User: The target is acylphosphatase from Dasania.

Target sequence: MAEQLSTLHGFVSGKVQGVWFRAFTQQQALAANVCGWAKNLSDGRVEFMLSGAADDLLAVCKALHQGPEHARVDRVDVETLAYKELSGFQIR

Starting nanobody, numbered sequentially along the chain: EVQLVESGGGLVQAGESLRLSCAASGSTVENQIAGWYRQPPGKQREGVAAILDDSLIIYAESVKGRFAISKANAKNTVYLQMNSLRPEDTAVYYCKVKIGNAHYWGQGTQVTVSS

Computed backbone of the complex, before any changes:
Amino acid sequence: MAEQLSTLHGFVSGKVQGVWFRAFTQQQALAANVCGWAKNLSDGRVEFMLSGAADDLLAVCKALHQGPEHARVDRVDVETLAYKELSGFQIR
Amino acid sequence: EVQLVESGGGLVQAGESLRLSCAASGSTVENQIAGWYRQPPGKQREGVAAILDDSLIIYAESVKGRFAISKANAKNTVYLQMNSLRPEDTAVYYCKVKIGNAHYWGQGTQVTVSS
Repeated sequence: MAEQLSTLHGFVSGKVQGVWFRAFTQQQALAANVCGWAKNLSDGRVEFMLSGAADDLLAVCKALHQGPEHARVDRVDVETLAYKELSGFQIR
Repeated sequence: EVQLVESGGGLVQAGESLRLSCAASGSTVENQIAGWYRQPPGKQREGVAAILDDSLIIYAESVKGRFAISKANAKNTVYLQMNSLRPEDTAVYYCKVKIGNAHYWGQGTQVTVSS
């Protein structure tokens, strides 16, 4: 079966730095066979890139709306991009 | 037991529209990832659209701007509105719902787009 591959680029706003958010994102992505990266921004947001099968990408995004135990997620902004092949999941 | 039943396929001319429905039973589609897939003649099944909610939708490039996926949680149904149909959209269309780590598929509905 050929899966629909895509790439999502996005930002998480709220109390999302210093709460293991990037590690949480990595854990969710690896469990879902999604590649990409997560990065803390100087404005307090977490930026992410996710590449993989469409339903796996949505599963990661669903998890990001909840976030890890100590986070407060106010908003997840997501943009769909043309598929970009990435390897592994990097914390930046 | 989760069951998905697709309907709304048929034979249409290029440029016309069809609306596919996927009625779910045995579980709700609310808060679940759902999608439409298609298998063109002689090709592998491919993804068409996936949805979690109105704010999180992914389309295949070949259908962007022409197809619209939606859910009616009150009817426990997933829809695919297909506009400006082309002969290359000819395929068996399947509904899929992901619940936990399990994937549930319908039996498929044939869409044929001619001339």

Expert: All structures and binding effects discussed here are inferred by computation, not observed in experiments.

User: Round 1 makes Leu56Tyr/Ile58Asn in the binder's CDR2. What happens?

Expert: The predicted effect is strongly negative. In the starting design, binder Leu56 rests against target Cys61 and Val78, while binder Ile58 nestles among target Leu8, Ala54, Leu57 and Leu58. The variant has no reliably modelled binding mode. Polar asparagine seems ill suited to that hydrophobic patch, though tyrosine's bulk could also contribute.

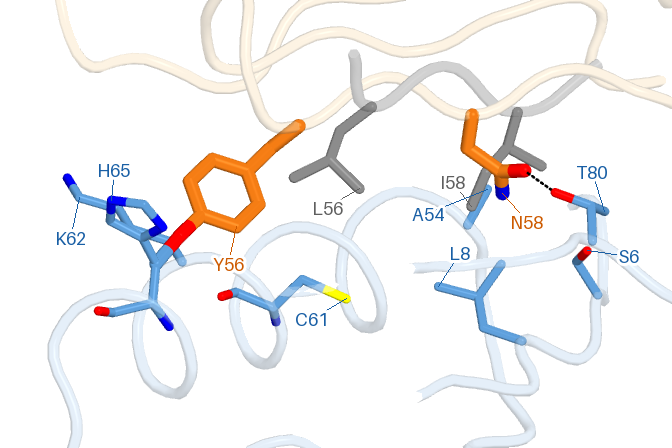
Leu56Tyr/Ile58Asn near target Leu8, Ala54, Cys61 and His65, with old side chains gray, new ones orange and target residues blue. Throughout, dashed lines are the polar contacts of just the one model drawn; the text follows the consensus of the predictions, so the two can differ.

User: And Ile33Pro/Leu56Asn in round 2?

Expert: It ranks far lower than the start, and its placement on the target is uncertain. Binder Ile33, in CDR1, originally lies against target Leu58 and Ala59. Proline may distort that loop, and asparagine at 56 replaces a hydrophobic contact with an amide that prefers water. Either could be responsible.

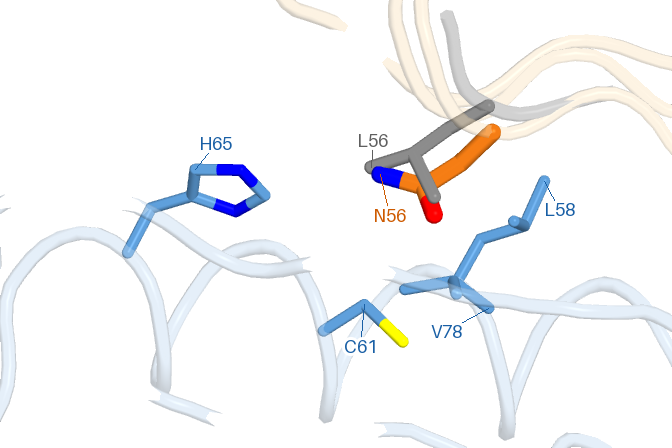
Leu56Asn, laid onto the earlier design's pose, with target Leu58, Cys61, His65 and Val78.

User: What about Leu56Met/Ile58Leu in round 3?

Expert: This pair is disfavored by the calculation. Binder Met56 keeps target Cys61 and Val78 and also reaches Leu58 and His65. Binder Leu58 retains target Ala54, Leu57 and Leu58, but trades Leu8 for Thr80. Both side chains remain hydrophobic, which suggests that shape matters as well.

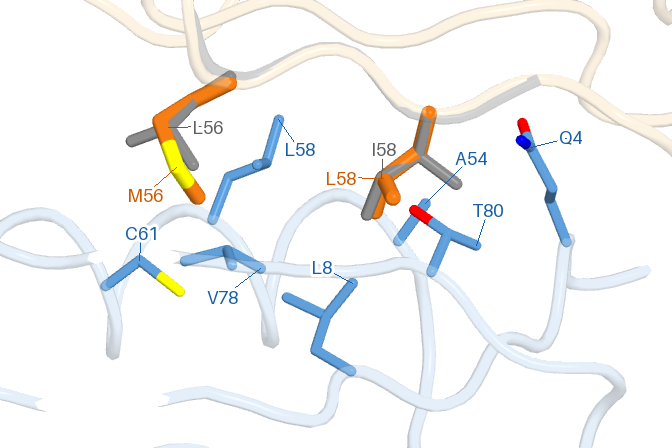
Leu56Met/Ile58Leu with target Leu8, Ala54, Leu58, Cys61, Val78 and Thr80.

User: Round 4 is Ile33Val/Leu52Tyr. How does it fare?

Expert: It is expected to reduce affinity sharply. Binder Val33 touches target Asp55 and Leu58, where isoleucine touched Leu58 and Ala59. In CDR2, binder Leu52 leans on target Lys62, and tyrosine keeps that contact while extending to His65. Nothing in these contacts clearly explains so large a drop.

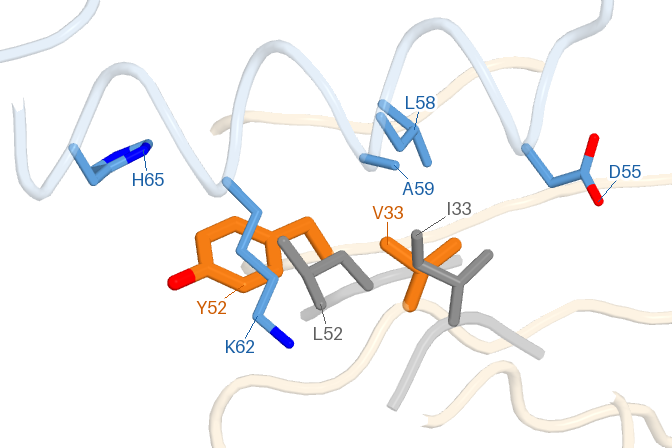
Ile33Val/Leu52Tyr with target Asp55, Leu58, Ala59, Lys62 and His65.

User: What does Ala50Gly/Leu56Phe do in round 5?

Expert: It is computed to be highly unfavorable. Binder Ala50, in CDR2, grazes target Ala54 and Leu58, and glycine brushes only Leu58. Binder Phe56 adds target His65 and Val76 to the Cys61 and Val78 contacts. A broader footprint does not guarantee a better fit: the ring may sit awkwardly, or glycine may loosen the backbone.

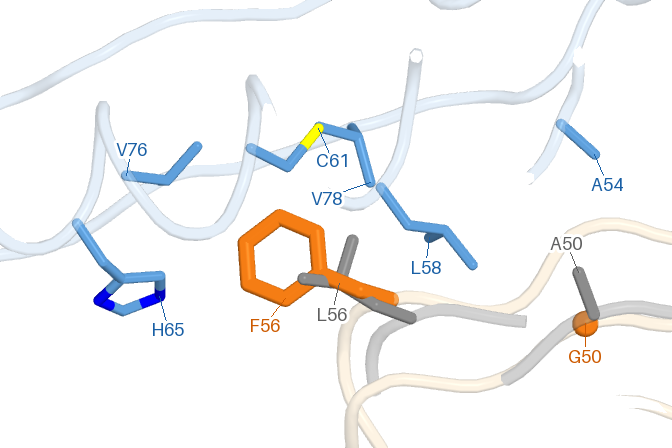
Ala50Gly/Leu56Phe with target Ala54, Leu58, Cys61, His65, Val76 and Val78.

User: How about Ile57Leu/Ile58Asn in round 6?

Expert: The variant ranks far below the start, with no dependable bound arrangement. Binder Ile57 originally only skims target Thr80, whereas binder Ile58 fills the hydrophobic patch. That makes the asparagine the likelier cause, although it is not tested alone.

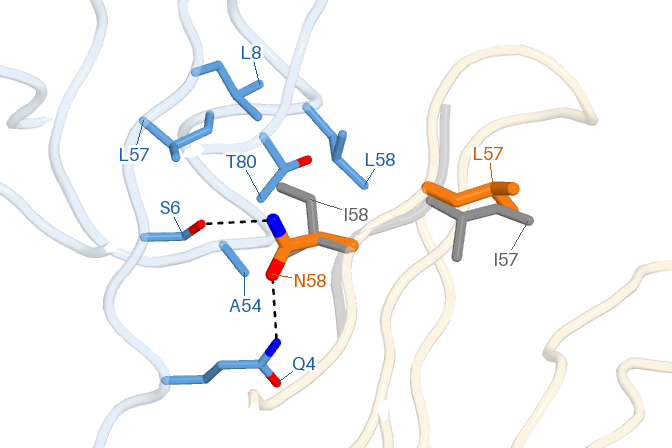
Ile57Leu/Ile58Asn with target Leu8, Ala54, Leu57, Leu58 and Thr80.

User: Round 7 combines Ile33Thr/Ile58Asn. What is predicted?

Expert: A large negative effect, and the binder cannot be placed with confidence. Both original isoleucines touch target Leu58, so the pair brings polar groups to the same nonpolar side chain. Asparagine at binder position 58 has now accompanied a steep fall with each of its partners.

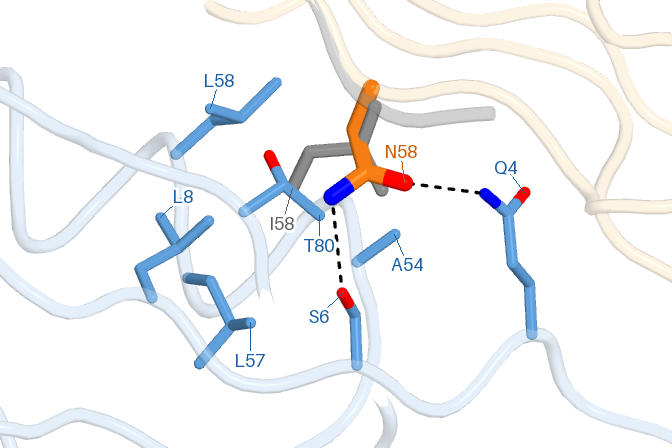
Ile58Asn with target Gln4, Ser6, Leu8, Ala54, Leu57 and Leu58.

User: And Ile58Val/His103Phe in round 8?

Expert: That ranks lower. Binder Val58 still meets target Ala54 and Leu58 but loses Leu8 and Leu57, so it probably underfills the patch. At binder position 103, in CDR3, histidine and phenylalanine both make only glancing contact with target Asp55. The clearer change is at 58, though the effects are not separated.

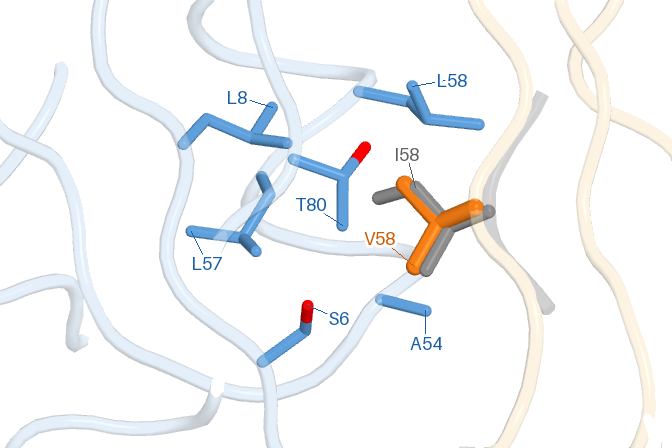
Ile58Val with target Leu8, Ala54, Leu57 and Leu58.

User: Round 9 makes Ile58Thr alone. What is the result?

Expert: It is strongly disfavored by the calculation, and no trustworthy complex emerges. Here the loss belongs to binder position 58. Threonine is branched like isoleucine, but it is shorter and carries a hydroxyl. Burying that group against target Leu8, Ala54, Leu57 and Leu58 would likely cost hydrogen bonds to water with little in return.

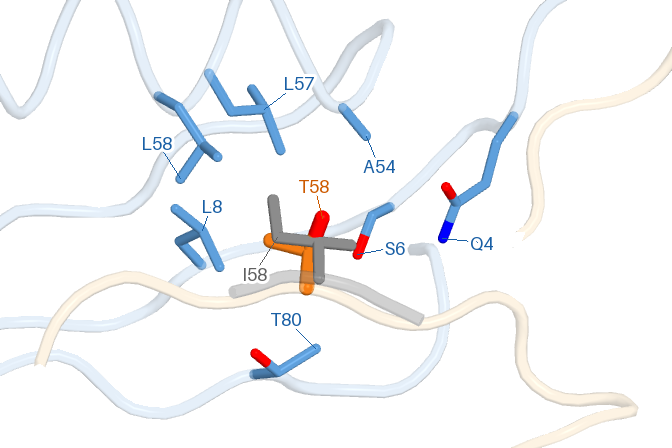
Ile58Thr with target Leu8, Ala54, Leu57, Leu58 and Thr80.

User: What about Leu52Asp in round 10?

Expert: The substitution is expected to reduce affinity greatly. Aspartate might seem a natural partner for target Lys62, but it forms no salt bridge and only grazes Lys62 and Leu58. Leucine probably suits the hydrocarbon stem of that lysine. The backbone hydrogen bond between binder Arg45, in the framework, and target Ala2 also disappears.

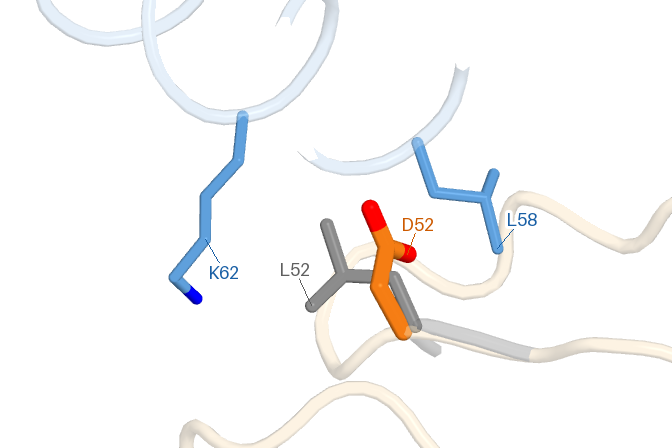
Leu52Asp with target Leu58 and Lys62.

User: How does Ile33Trp/Lys98Arg do in round 11?

Expert: It is computed to be very unfavorable, leaving the binding mode unresolved. Tryptophan may be too large for the space binder Ile33 occupies against target Leu58 and Ala59. Binder Lys98, in CDR3, has no persistent target contact to lose, and this pair cannot show what arginine does by itself.

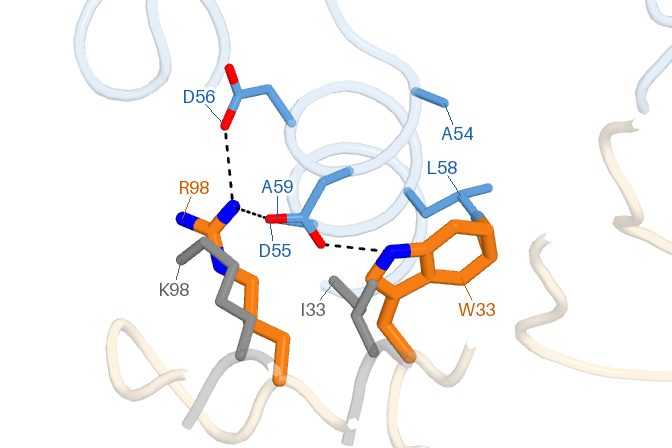
Ile33Trp/Lys98Arg with target Asp55, Asp56, Leu58 and Ala59.

User: Round 12 tries Leu52Val/Leu56Val. Where does it rank?

Expert: Far lower, and without a convincing docked structure. Valine is hydrophobic, but shorter than leucine and branched closer to the backbone. It may fail to reach target Lys62 from binder position 52, or target Cys61 and Val78 from 56. The starting design remains the best design so far.

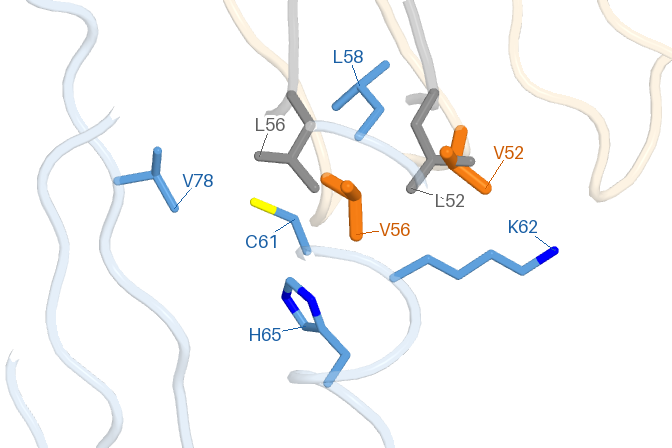
Leu52Val/Leu56Val with target Leu58, Cys61, Lys62 and Val78.

User: And Ile51Leu in round 13?

Expert: The predicted effect is negative. This CDR2 residue of the binder makes only marginal contact with target Leu58, before and after, so the contacts do not explain the result. Isoleucine may better support the loop's shape.

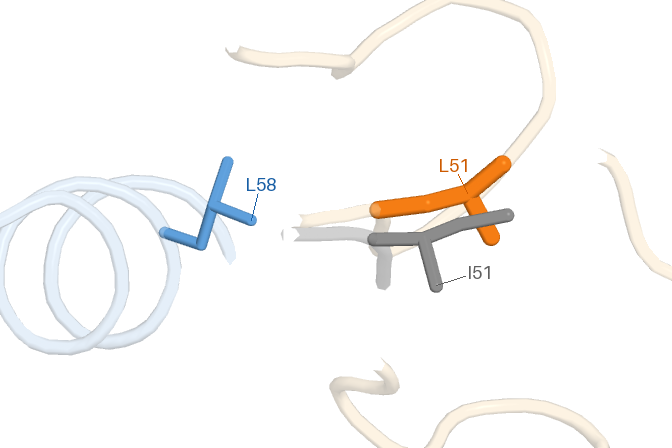
Ile51Leu with target Leu58.

User: What comes of Asn31Asp/Ile33Val in round 14?

Expert: It ranks higher and becomes the best design so far, so both substitutions carry forward. Binder Asp31, in CDR1, keeps asparagine's backbone hydrogen bond to target Lys62, and binder Gln32 gains a hydrogen bond to the same lysine. Binder Val33 again touches target Asp55 and Leu58, giving up Ala59.

A negative charge near Lys62 may help, but neither substitution can take the credit alone. Since valine is tolerated here, Leu52Tyr becomes the likelier source of the loss in round 4.

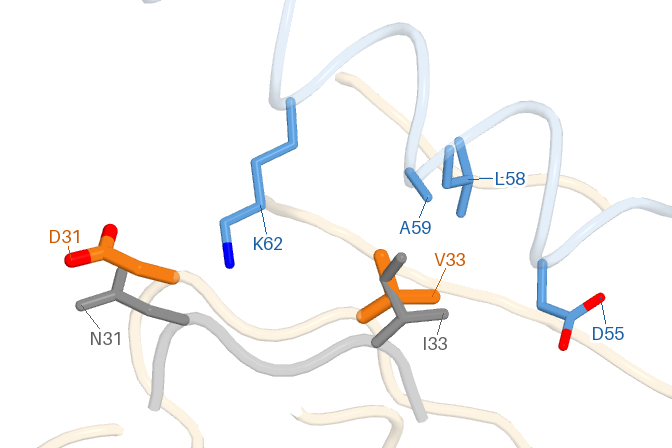
Asn31Asp/Ile33Val with target Asp55, Leu58, Ala59 and Lys62.

User: Round 15 adds Gln32Asn/Ile57Lys to that design. What changes?

Expert: The predicted effect is about neutral, and the pair is not kept. Binder Asn32 preserves the hydrogen bond to target Lys62, while binder Lys57, like isoleucine, only skims target Thr80. Apparently either amide serves at 32, and 57 is peripheral enough to accept a charge.

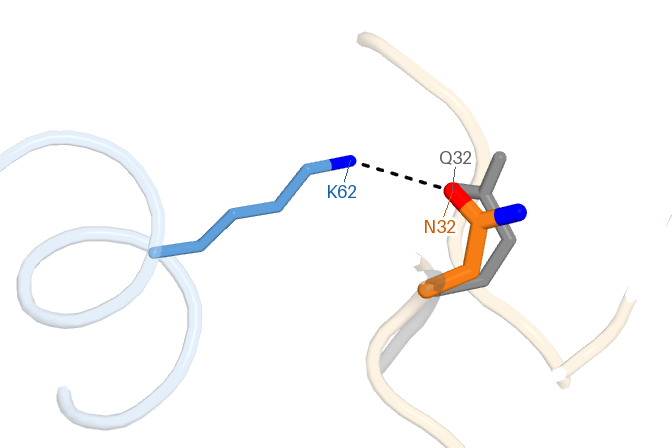
Gln32Asn with target Lys62.

User: What about Val33Arg/His103Phe in round 16?

Expert: It ranks far below the best design so far, and its position on the target is uncertain. Binder Val33 sits against target Asp55 and Leu58, and binder His103 just brushes Asp55. Although arginine could in principle pair with that aspartate, it may be too long for this spot and too polar for Leu58. Phenylalanine's share is unknown.

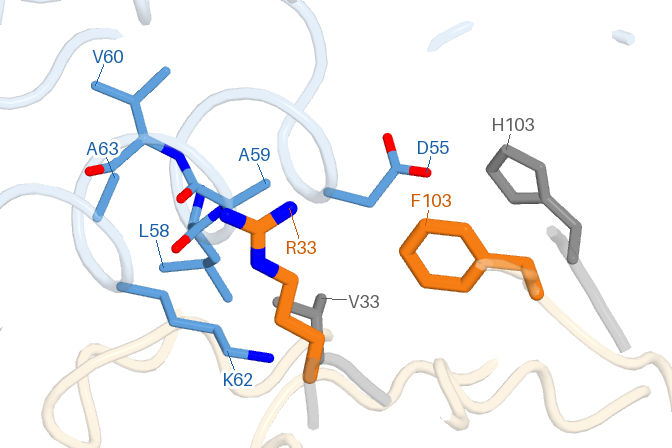
Val33Arg/His103Phe, laid onto the earlier design's pose, with target Asp55, Leu58, Ala59 and Lys62.

User: Round 17 makes Lys98Arg alone. How does it compare?

Expert: It is expected to enhance affinity, and it is kept. In the round 14 design, binder Lys98 only grazes target Ala59. Arginine lies against Ala59 and forms salt bridges with target Asp55 and Asp56, probably because its broad guanidinium group can engage both carboxylates. Binder Gly47 also gains a backbone hydrogen bond with target Ala2. This points to tryptophan as the trouble in round 11, although the background differs.

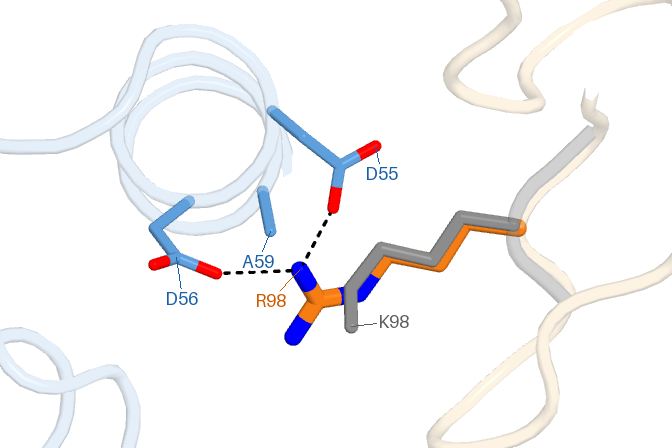
Lys98Arg with target Asp55, Asp56 and Ala59.

User: Which design is best overall?

Expert: The round 17 design, carrying Asn31Asp/Ile33Val/Lys98Arg. It ranks far higher than the start, and its interface is predicted with confidence.

Final sequence: EVQLVESGGGLVQAGESLRLSCAASGSTVEDQVAGWYRQPPGKQREGVAAILDDSLIIYAESVKGRFAISKANAKNTVYLQMNSLRPEDTAVYYCKVRIGNAHYWGQGTQVTVSS

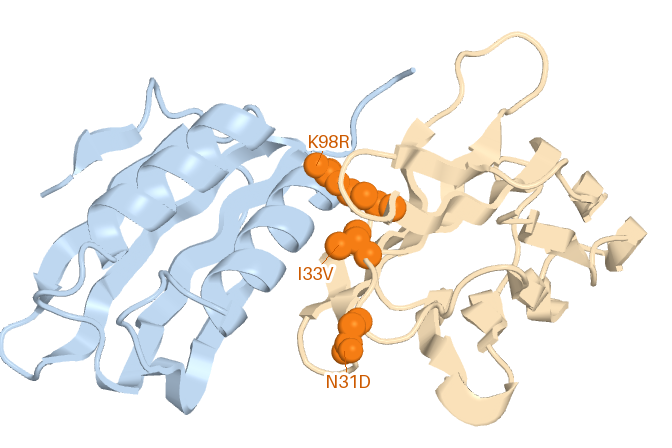
The whole final complex, with the target pale blue, the binder pale orange and side chains that differ from the start as orange spheres.

User: What does this target want from a binder?

Expert: The predictions favor closely fitted aliphatic side chains on and around the target helix running from Ala54 to His65. Binder Ile58 covers target Leu8, Ala54, Leu57 and Leu58. Binder Leu56 covers target Leu58, Cys61 and Val78, and binder Leu52 meets target Leu58, Cys61 and Lys62. Every variant altering these three binder residues ranks lower, though only 52 and 58 are changed singly. Position 33 appears to need a compact hydrophobic residue, valine or isoleucine.

Around that core, the calculation favors complementary polar groups. Binder Arg98 pairs with target Asp55 and Asp56, alongside the salt bridge from binder Lys96 to Asp55. Target Lys62 is met by the backbone of binder Asp31 and an amide at 32. The target's N-terminal Met1, Ala2 and Gln4 are held by binder residues including Tyr37, Gln44, Arg45, Gly47, Tyr59, Ala60 and Trp105, none of which is varied here.

The predictions argue against polar or shorter residues at binder position 58, aspartate at 52 and leucine at 51. With less certainty, because they come from paired substitutions, they also disfavor aromatic rings or valine at 52 and 56, and bulky, polar or proline residues at 33.